Minibinder design against an Aliiglaciecola SRPBCC family protein

Target, an SRPBCC family protein from an Aliiglaciecola species: MQINVKHDLKADVNAEQIWALIGEQFDSVGQWASGVASSSGKQSGSSINGSKFTGRTCQTDIGAVDETITEYNPGTFSVGYKAIASGMPFFVKQLNNRWKITPLGESSCQVSMHLVVDLTPIIGHLMAPLMKMQLTKLTGESVEELIYFATTGQIHVRKVKAQQKLMAKAA

Starting design, a minibinder of 73 residues: SEQERQIAKTQDEIELAEEVMREIAEFAEGVRNDDSIDGEEKKALLELARENFNIALAEYDRLQRKLAALRAQ

Computed backbone of the complex, before any changes:
Amino acid sequence: MQINVKHDLKADVNAEQIWALIGEQFDSVGQWASGVASSSGKQSGSSINGSKFTGRTCQTDIGAVDETITEYNPGTFSVGYKAIASGMPFFVKQLNNRWKITPLGESSCQVSMHLVVDLTPIIGHLMAPLMKMQLTKLTGESVEELIYFATTGQIHVRKVKAQQKLMAKAA
Amino acid sequence: SEQERQIAKTQDEIELAEEVMREIAEFAEGVRNDDSIDGEEKKALLELARENFNIALAEYDRLQRKLAALRAQ
Repeated sequence: MQINVKHDLKADVNAEQIWALIGEQFDSVGQWASGVASSSGKQSGSSINGSKFTGRTCQTDIGAVDETITEYNPGTFSVGYKAIASGMPFFVKQLNNRWKITPLGESSCQVSMHLVVDLTPIIGHLMAPLMKMQLTKLTGESVEELIYFATTGQIHVRKVKAQQKLMAKAA
Repeated sequence: SEQERQIAKTQDEIELAEEVMREIAEFAEGVRNDDSIDGEEKKALLELARENFNIALAEYDRLQRKLAALRAQ
């Protein structure tokens, strides 16, 4: 059983600026994404096409998510990775995410994201519709937050609120 | 405008929630009609489907209220 979630949003910034964040600064997702409290890059293992990182670890509401780069092409502005987390439901076999940035002009691009989730046959089939709805919301918010950060230099209000909530707990 | 963008996005989310509810209902109907599933397993699957449907319905209702609020601005 497979879920496919796709987003295509236009950004009023050149493709290189988006690529700097999502590809070159792969470790920086915790700085702009409301769903990621913190993140760190991994450099152990074999890099792909000269990528600075081989993966990343993200701290999320479901705990640590370990992501390994499976595709990296600066020439086409594409990066793909698989995700593994002990906090994922048992019926989730694998998550694969892919970003592609398509230039549209000197100061605009299309930001494309495709998430593929592999699920177990019976329980996965039951859970897939609700999971697709929840993941579509979460990933769509992340694409918006990326574009907002790239275009304005500011973090999105959803990220500000998430940081304030974490700071209140730490006090 | 930002309001128009938010309305269109909310409408897309409502359509997805409607699709999700429909798919869960179709799954539940398939389980009810499958005589190869024993009674205890069938009861458990139908209860889980009901729980998932109610989660999607709650999100649908929230989105409908959000849409109404956006249009009233």

The site is a largely helical stretch of the target, with a hydrophobic patch formed by L126, M127, P129, L130 and M133 and the charged K137 and E144 further along. The binder meets it with helix 1 (starting contacts from K9 to F27) and helix 2 (L48 to R62). Below, residues numbered above 100 are the target's, and all others are the binder's.

All structures and effects here come from comparing computer predictions, and none is measured. Each step makes one or more swaps in the current lead, the best design so far.

The first step combines F27Y, V31I, K43E and E51Q, and predicted binding is far stronger than for the starting design. Y27, on helix 1, packs against H125 and L126 as the phenylalanine did, and its hydroxyl adds a hydrogen bond to the backbone of I122. The other three positions have no steady target contact before or after. Tyrosine is the likeliest contributor, though this step cannot separate the swaps. All four carry forward.

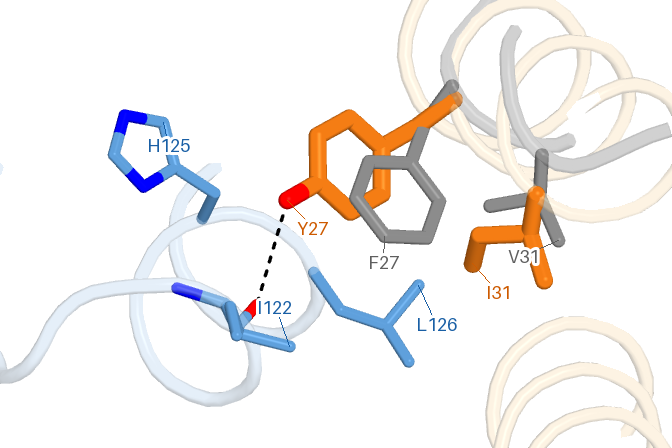
F27Y and V31I near I122, H125 and L126, with old side chains in gray, new ones in orange and target residues in blue. Only one of the repeated predictions is pictured each time, with dashes for its possible hydrogen bonds; a bond that most other predictions lack is treated as absent in the text.

Reverting with Y27F alone scores below the current lead. The ring still lies against H125 and L126, but the hydrogen bond to I122 disappears, as does a contact between A56 and M133. This isolates a benefit from the hydroxyl, so Y27 stays.

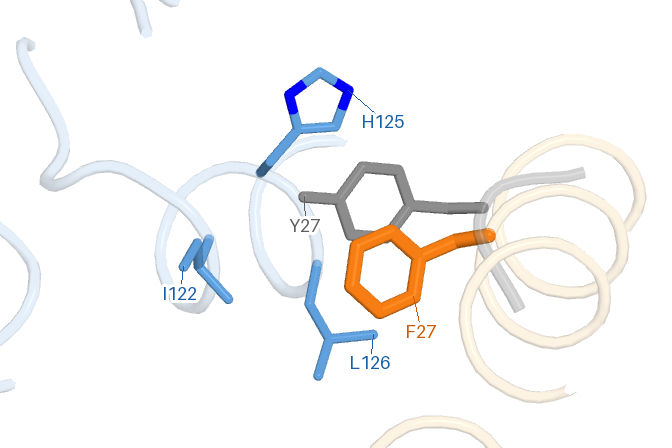
Y27F beside target residues I122, H125 and L126.

L48P is predicted to impair binding severely. Leucine on helix 2 covers both L126 and M127, whereas proline reaches only L126. Proline also lacks the backbone NH that a helix needs, so it probably distorts helix 2 as well as shrinking the contact.

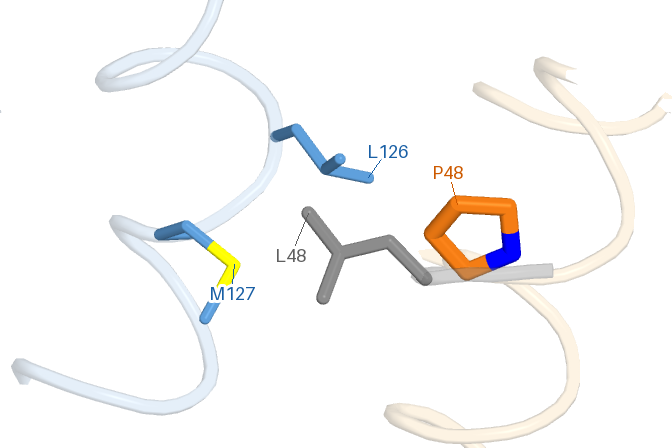
L48P with target residues L126 and M127.

V20A is predicted to improve binding and becomes the current lead. Valine on helix 1 touches P129 and M133, while alanine keeps only P129. Elsewhere, L45 gains packing against L126 and N52 forms a hydrogen bond to that residue's backbone, although K9 comes close to the similarly charged R158. The smaller side chain may let the binder settle more snugly onto the patch.

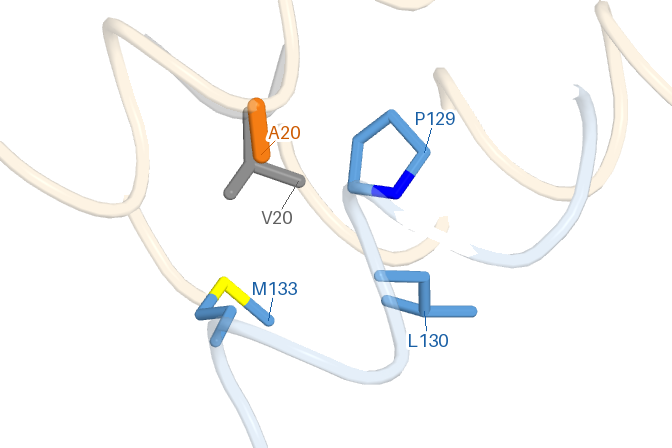
V20A with target residues P129, L130 and M133.

With I31W, predicted binding is weaker. In the current lead I31 rests against L126, and tryptophan extends that contact to I122. However, L45 loses its packing on L126 and N52 loses its hydrogen bond. The bulky ring seems to gain its extra contact at the expense of helix 2.

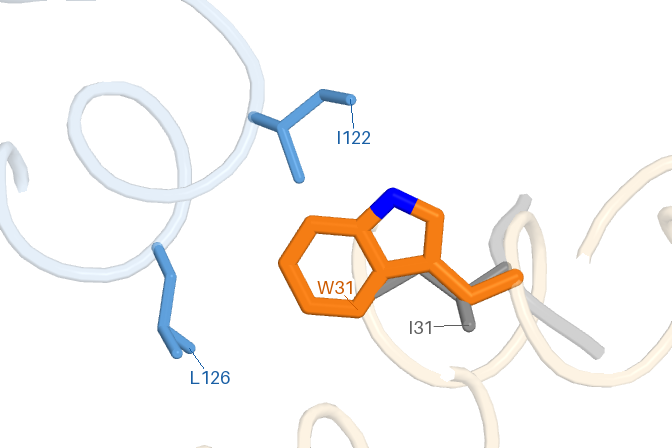
I31W next to target residues I122 and L126.

The next step makes K9R, L16F, I24V and Y27F together and scores far below the current lead. In the lead, K9 forms a salt bridge with E144, L16 packs against M133 and T136, I24 against P129, and Y27 against H125 and L126. The variant cannot be placed on the target with confidence, so its contacts are unknown. Y27F has already been unfavorable alone, but the share of each swap is unclear.

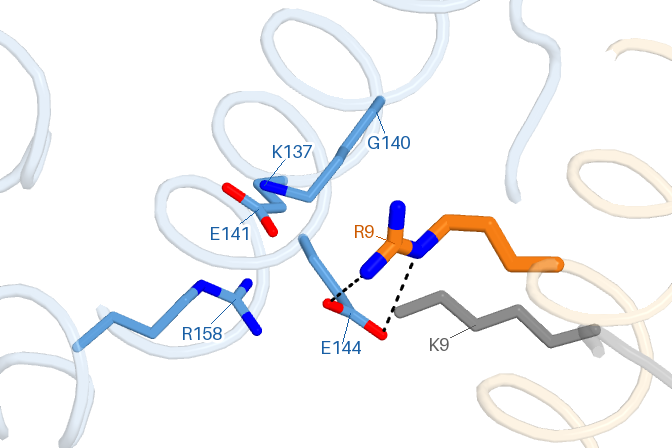
K9R with target residues K137, G140, E141, E144 and R158.

L16Q is predicted to bind worse. Leucine on helix 1 spans M133 and T136, while glutamine holds only T136. A20 picks up a contact with M133, evidently without making up the loss. A polar amide is probably a poorer partner than leucine for the greasy methionine side chain.

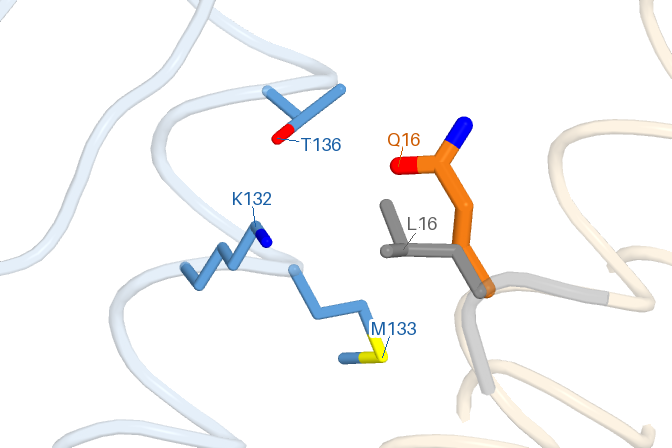
L16Q with target residues K132, M133 and T136.

Combining E23A, Y27L, I31V and A56L makes predicted binding much weaker. A23 still touches P129. L27 keeps H125 and L126 and adds P129, and L56 packs against L130 and M133, which alanine only grazed. V31, in contrast, nearly loses L126. Giving up the tyrosine and loosening position 31 could outweigh the added packing, but no single swap can be blamed.

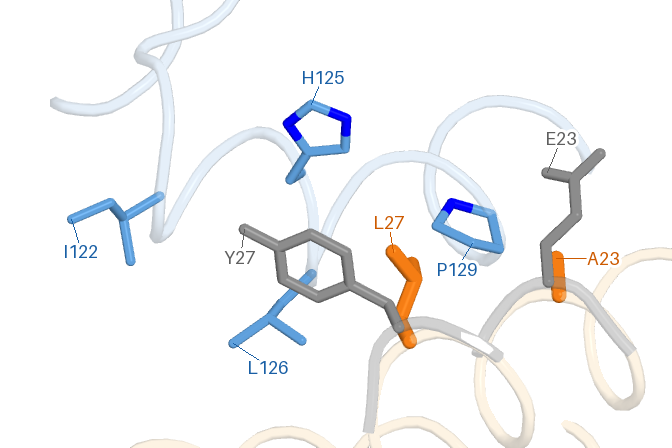
Y27L and E23A with target residues I122, H125, L126 and P129.

A variant carrying E13P, E19M, L45A and N52A is predicted to bind far more weakly. On helix 2, A45 only brushes L126, where leucine packed against both I122 and L126. A52 keeps M127 but gives up L130 and the hydrogen bond to L126. P13 loses a faint contact with K137, and position 19 stays off the target. A49 now packs on L126 and K9 leaves R158, but the thinner packing at 45 and 52 and a proline inside helix 1 plausibly cost more.

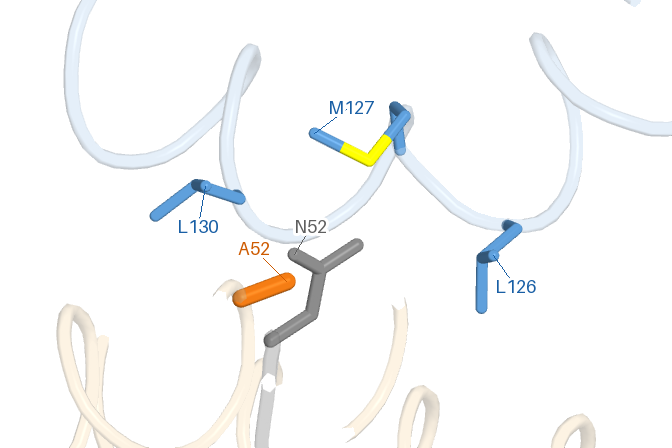
N52A with target residues L126, M127 and L130.

E23R scores below the current lead. Glutamate and arginine both pack against P129, so the contacts do not explain the drop. The reversed charge may matter, but neither residue has a direct charged partner on the target.

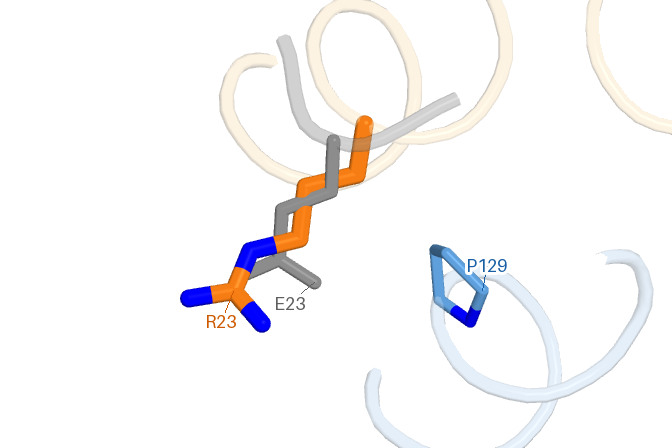
E23R beside target residue P129.

A49S leaves predicted binding about the same. Either small residue on helix 2 makes only glancing contact with L126, and A20 gains a contact with M133 to no evident benefit. The position appears to tolerate a hydroxyl, and the current lead keeps A49.

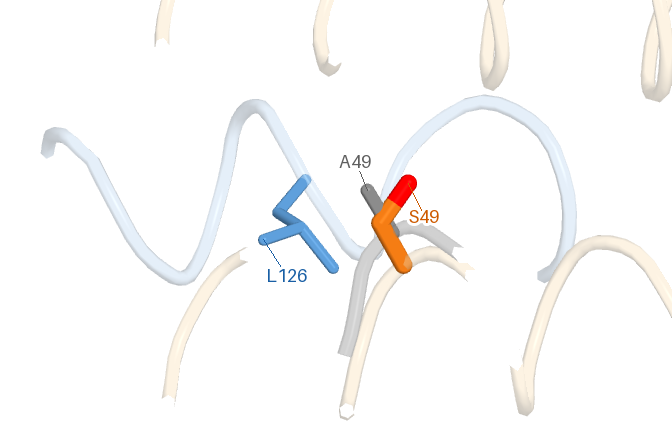
A49S beside target residue L126.

Together, E13K, I31E, N52T and R62Y are predicted to bind much worse. E31 no longer touches L126, and T52 retains L130 but loses M127 and the backbone hydrogen bond. Positions 13 and 62 lose their light contact with K137. L45 also comes off L126, while A49 moves onto it and K9 leaves R158. A weakened grip around L126 is a reasonable explanation, as a charged glutamate is ill suited to covering a leucine.

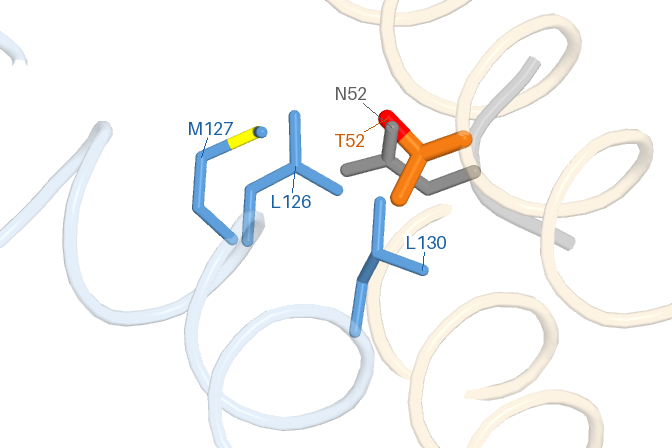
N52T with target residues L126, M127 and L130.

The set Y27F, I55V, A56V and E59Y is predicted to impair binding. F27 keeps H125 and L126, and V55 keeps L130. V56 packs against M133, which alanine only skimmed, and Y59 adds K137 to the glutamate's contact with M133. L45 loses L126. Since Y27F is unfavorable alone, the result says little about the three helix 2 swaps.

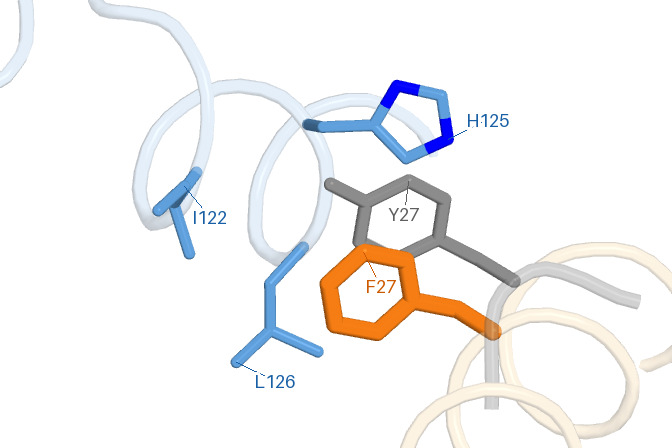
Y27F with target residues I122, H125 and L126.

With E13Q, A17S, A20E and L48I, the design scores far below the current lead and has no reliably predicted position on the target. In the lead, E13 and A17 lightly touch K137 and M133 respectively, A20 sits against P129, and L48 covers L126 and M127. A large, charged residue at 20 could be hard to fit against the hydrophobic patch, though any of the four may contribute.

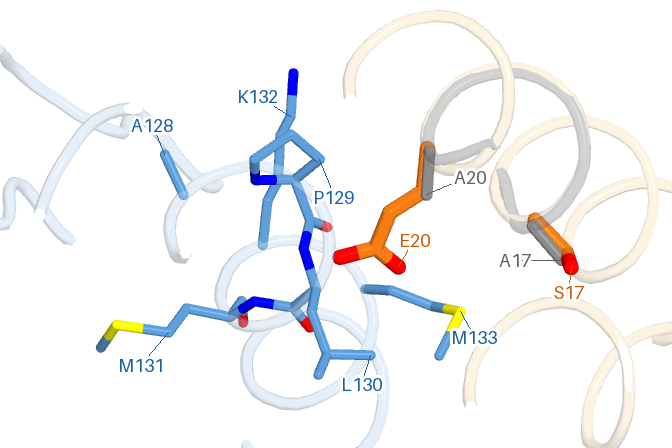
A20E and A17S, with the variant laid onto the earlier design's pose, near target residues A128 through M133.

N52E is predicted to bind more weakly. Glutamate still packs against M127 and L130, but the hydrogen bond to the L126 backbone goes, along with the L45 contact on L126. Asparagine's amide can donate a hydrogen bond to a backbone carbonyl, which a carboxylate cannot, and the new charge probably sits poorly among hydrophobic neighbors.

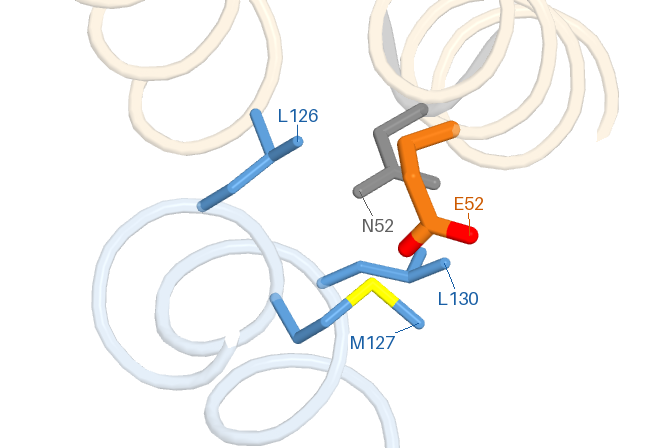
N52E with target residues L126, M127 and L130.

A56V on its own is predicted to bind more tightly and joins the current lead. Alanine on helix 2 hardly reaches L130 and M133, while valine packs against both, apparently filling a small hydrophobic gap. The same swap was part of an earlier set that scored below the lead, which shows how a combination can hide a useful change.

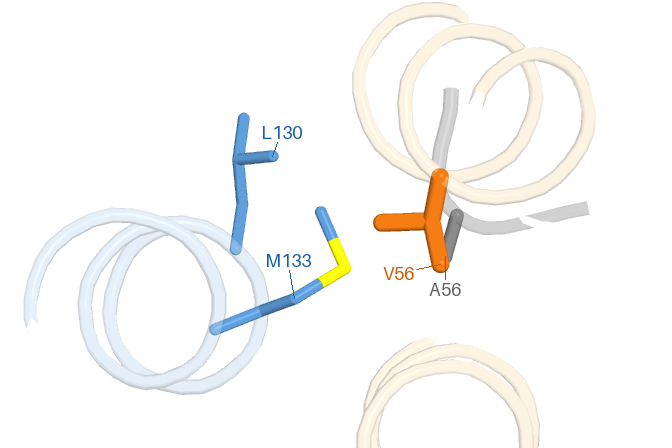
A56V with target residues L130 and M133.

For K9E, predicted binding is weaker. Lysine on helix 1 forms a salt bridge with E144 while lying near the positive R158. Glutamate removes that like-charge pairing but trades the salt bridge for a negative charge next to E144. Of the two neighbors, E144 appears to matter more.

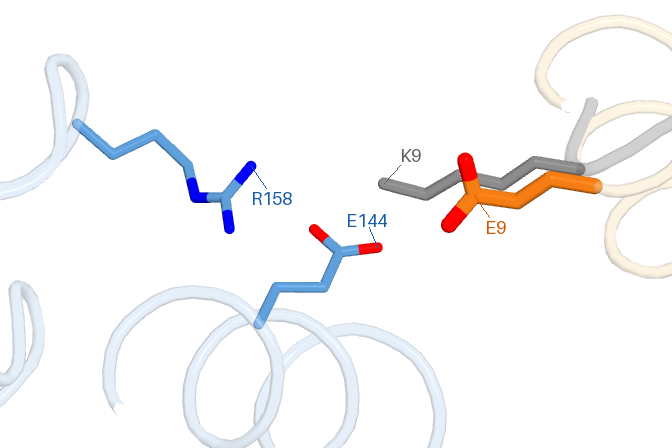
K9E with target residues E144 and R158.

V56I scores about level with the current lead. Isoleucine packs against L130 and M133 just as valine does, so the extra carbon seems to fit without adding anything. V56 stays.

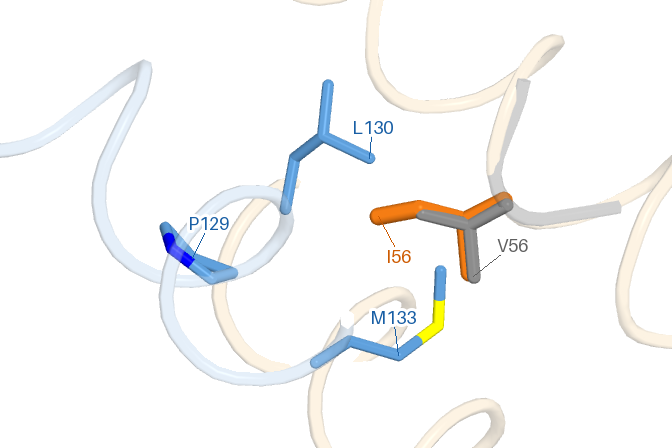
V56I with target residues P129, L130 and M133.

The best design overall carries V20A, F27Y, V31I, K43E, E51Q and A56V. It is predicted to bind far better than the starting design, with a confidently modelled interface.

Final sequence: SEQERQIAKTQDEIELAEEAMREIAEYAEGIRNDDSIDGEEKEALLELARQNFNIVLAEYDRLQRKLAALRAQ

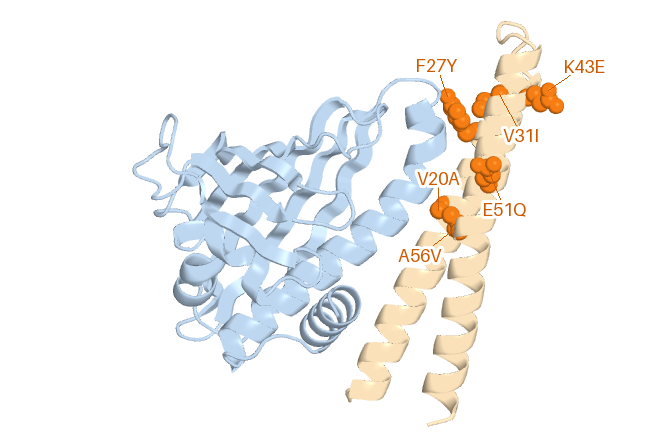
The final complex, with the target in pale blue, the binder in pale orange and side chains that differ from the start as orange spheres.

Against this target, the predictions favor close hydrophobic packing from both binder helices. Y27, I31, L45 and L48 surround the target's L126, while A20, E23 and I24 meet P129. N52, I55 and V56 cover L130, and L16, V56 and E59 meet M133. Size matters: alanine is preferred to valine at 20, isoleucine to tryptophan at 31, and valine to alanine at 56, where isoleucine does about as well. Leucine suits 16 and 48.

Among polar residues, the predictions favor lysine at 9 opposite E144, glutamate over arginine at 23, tyrosine at 27 and asparagine at 52. The backbone hydrogen bonds of Y27 and N52 appear in earlier leads but not in the final model, so they may not be the whole reason for those preferences. The swaps to avoid are proline at 48, glutamine at 16, tryptophan at 31, phenylalanine at 27, arginine at 23, and glutamate at 9 or 52.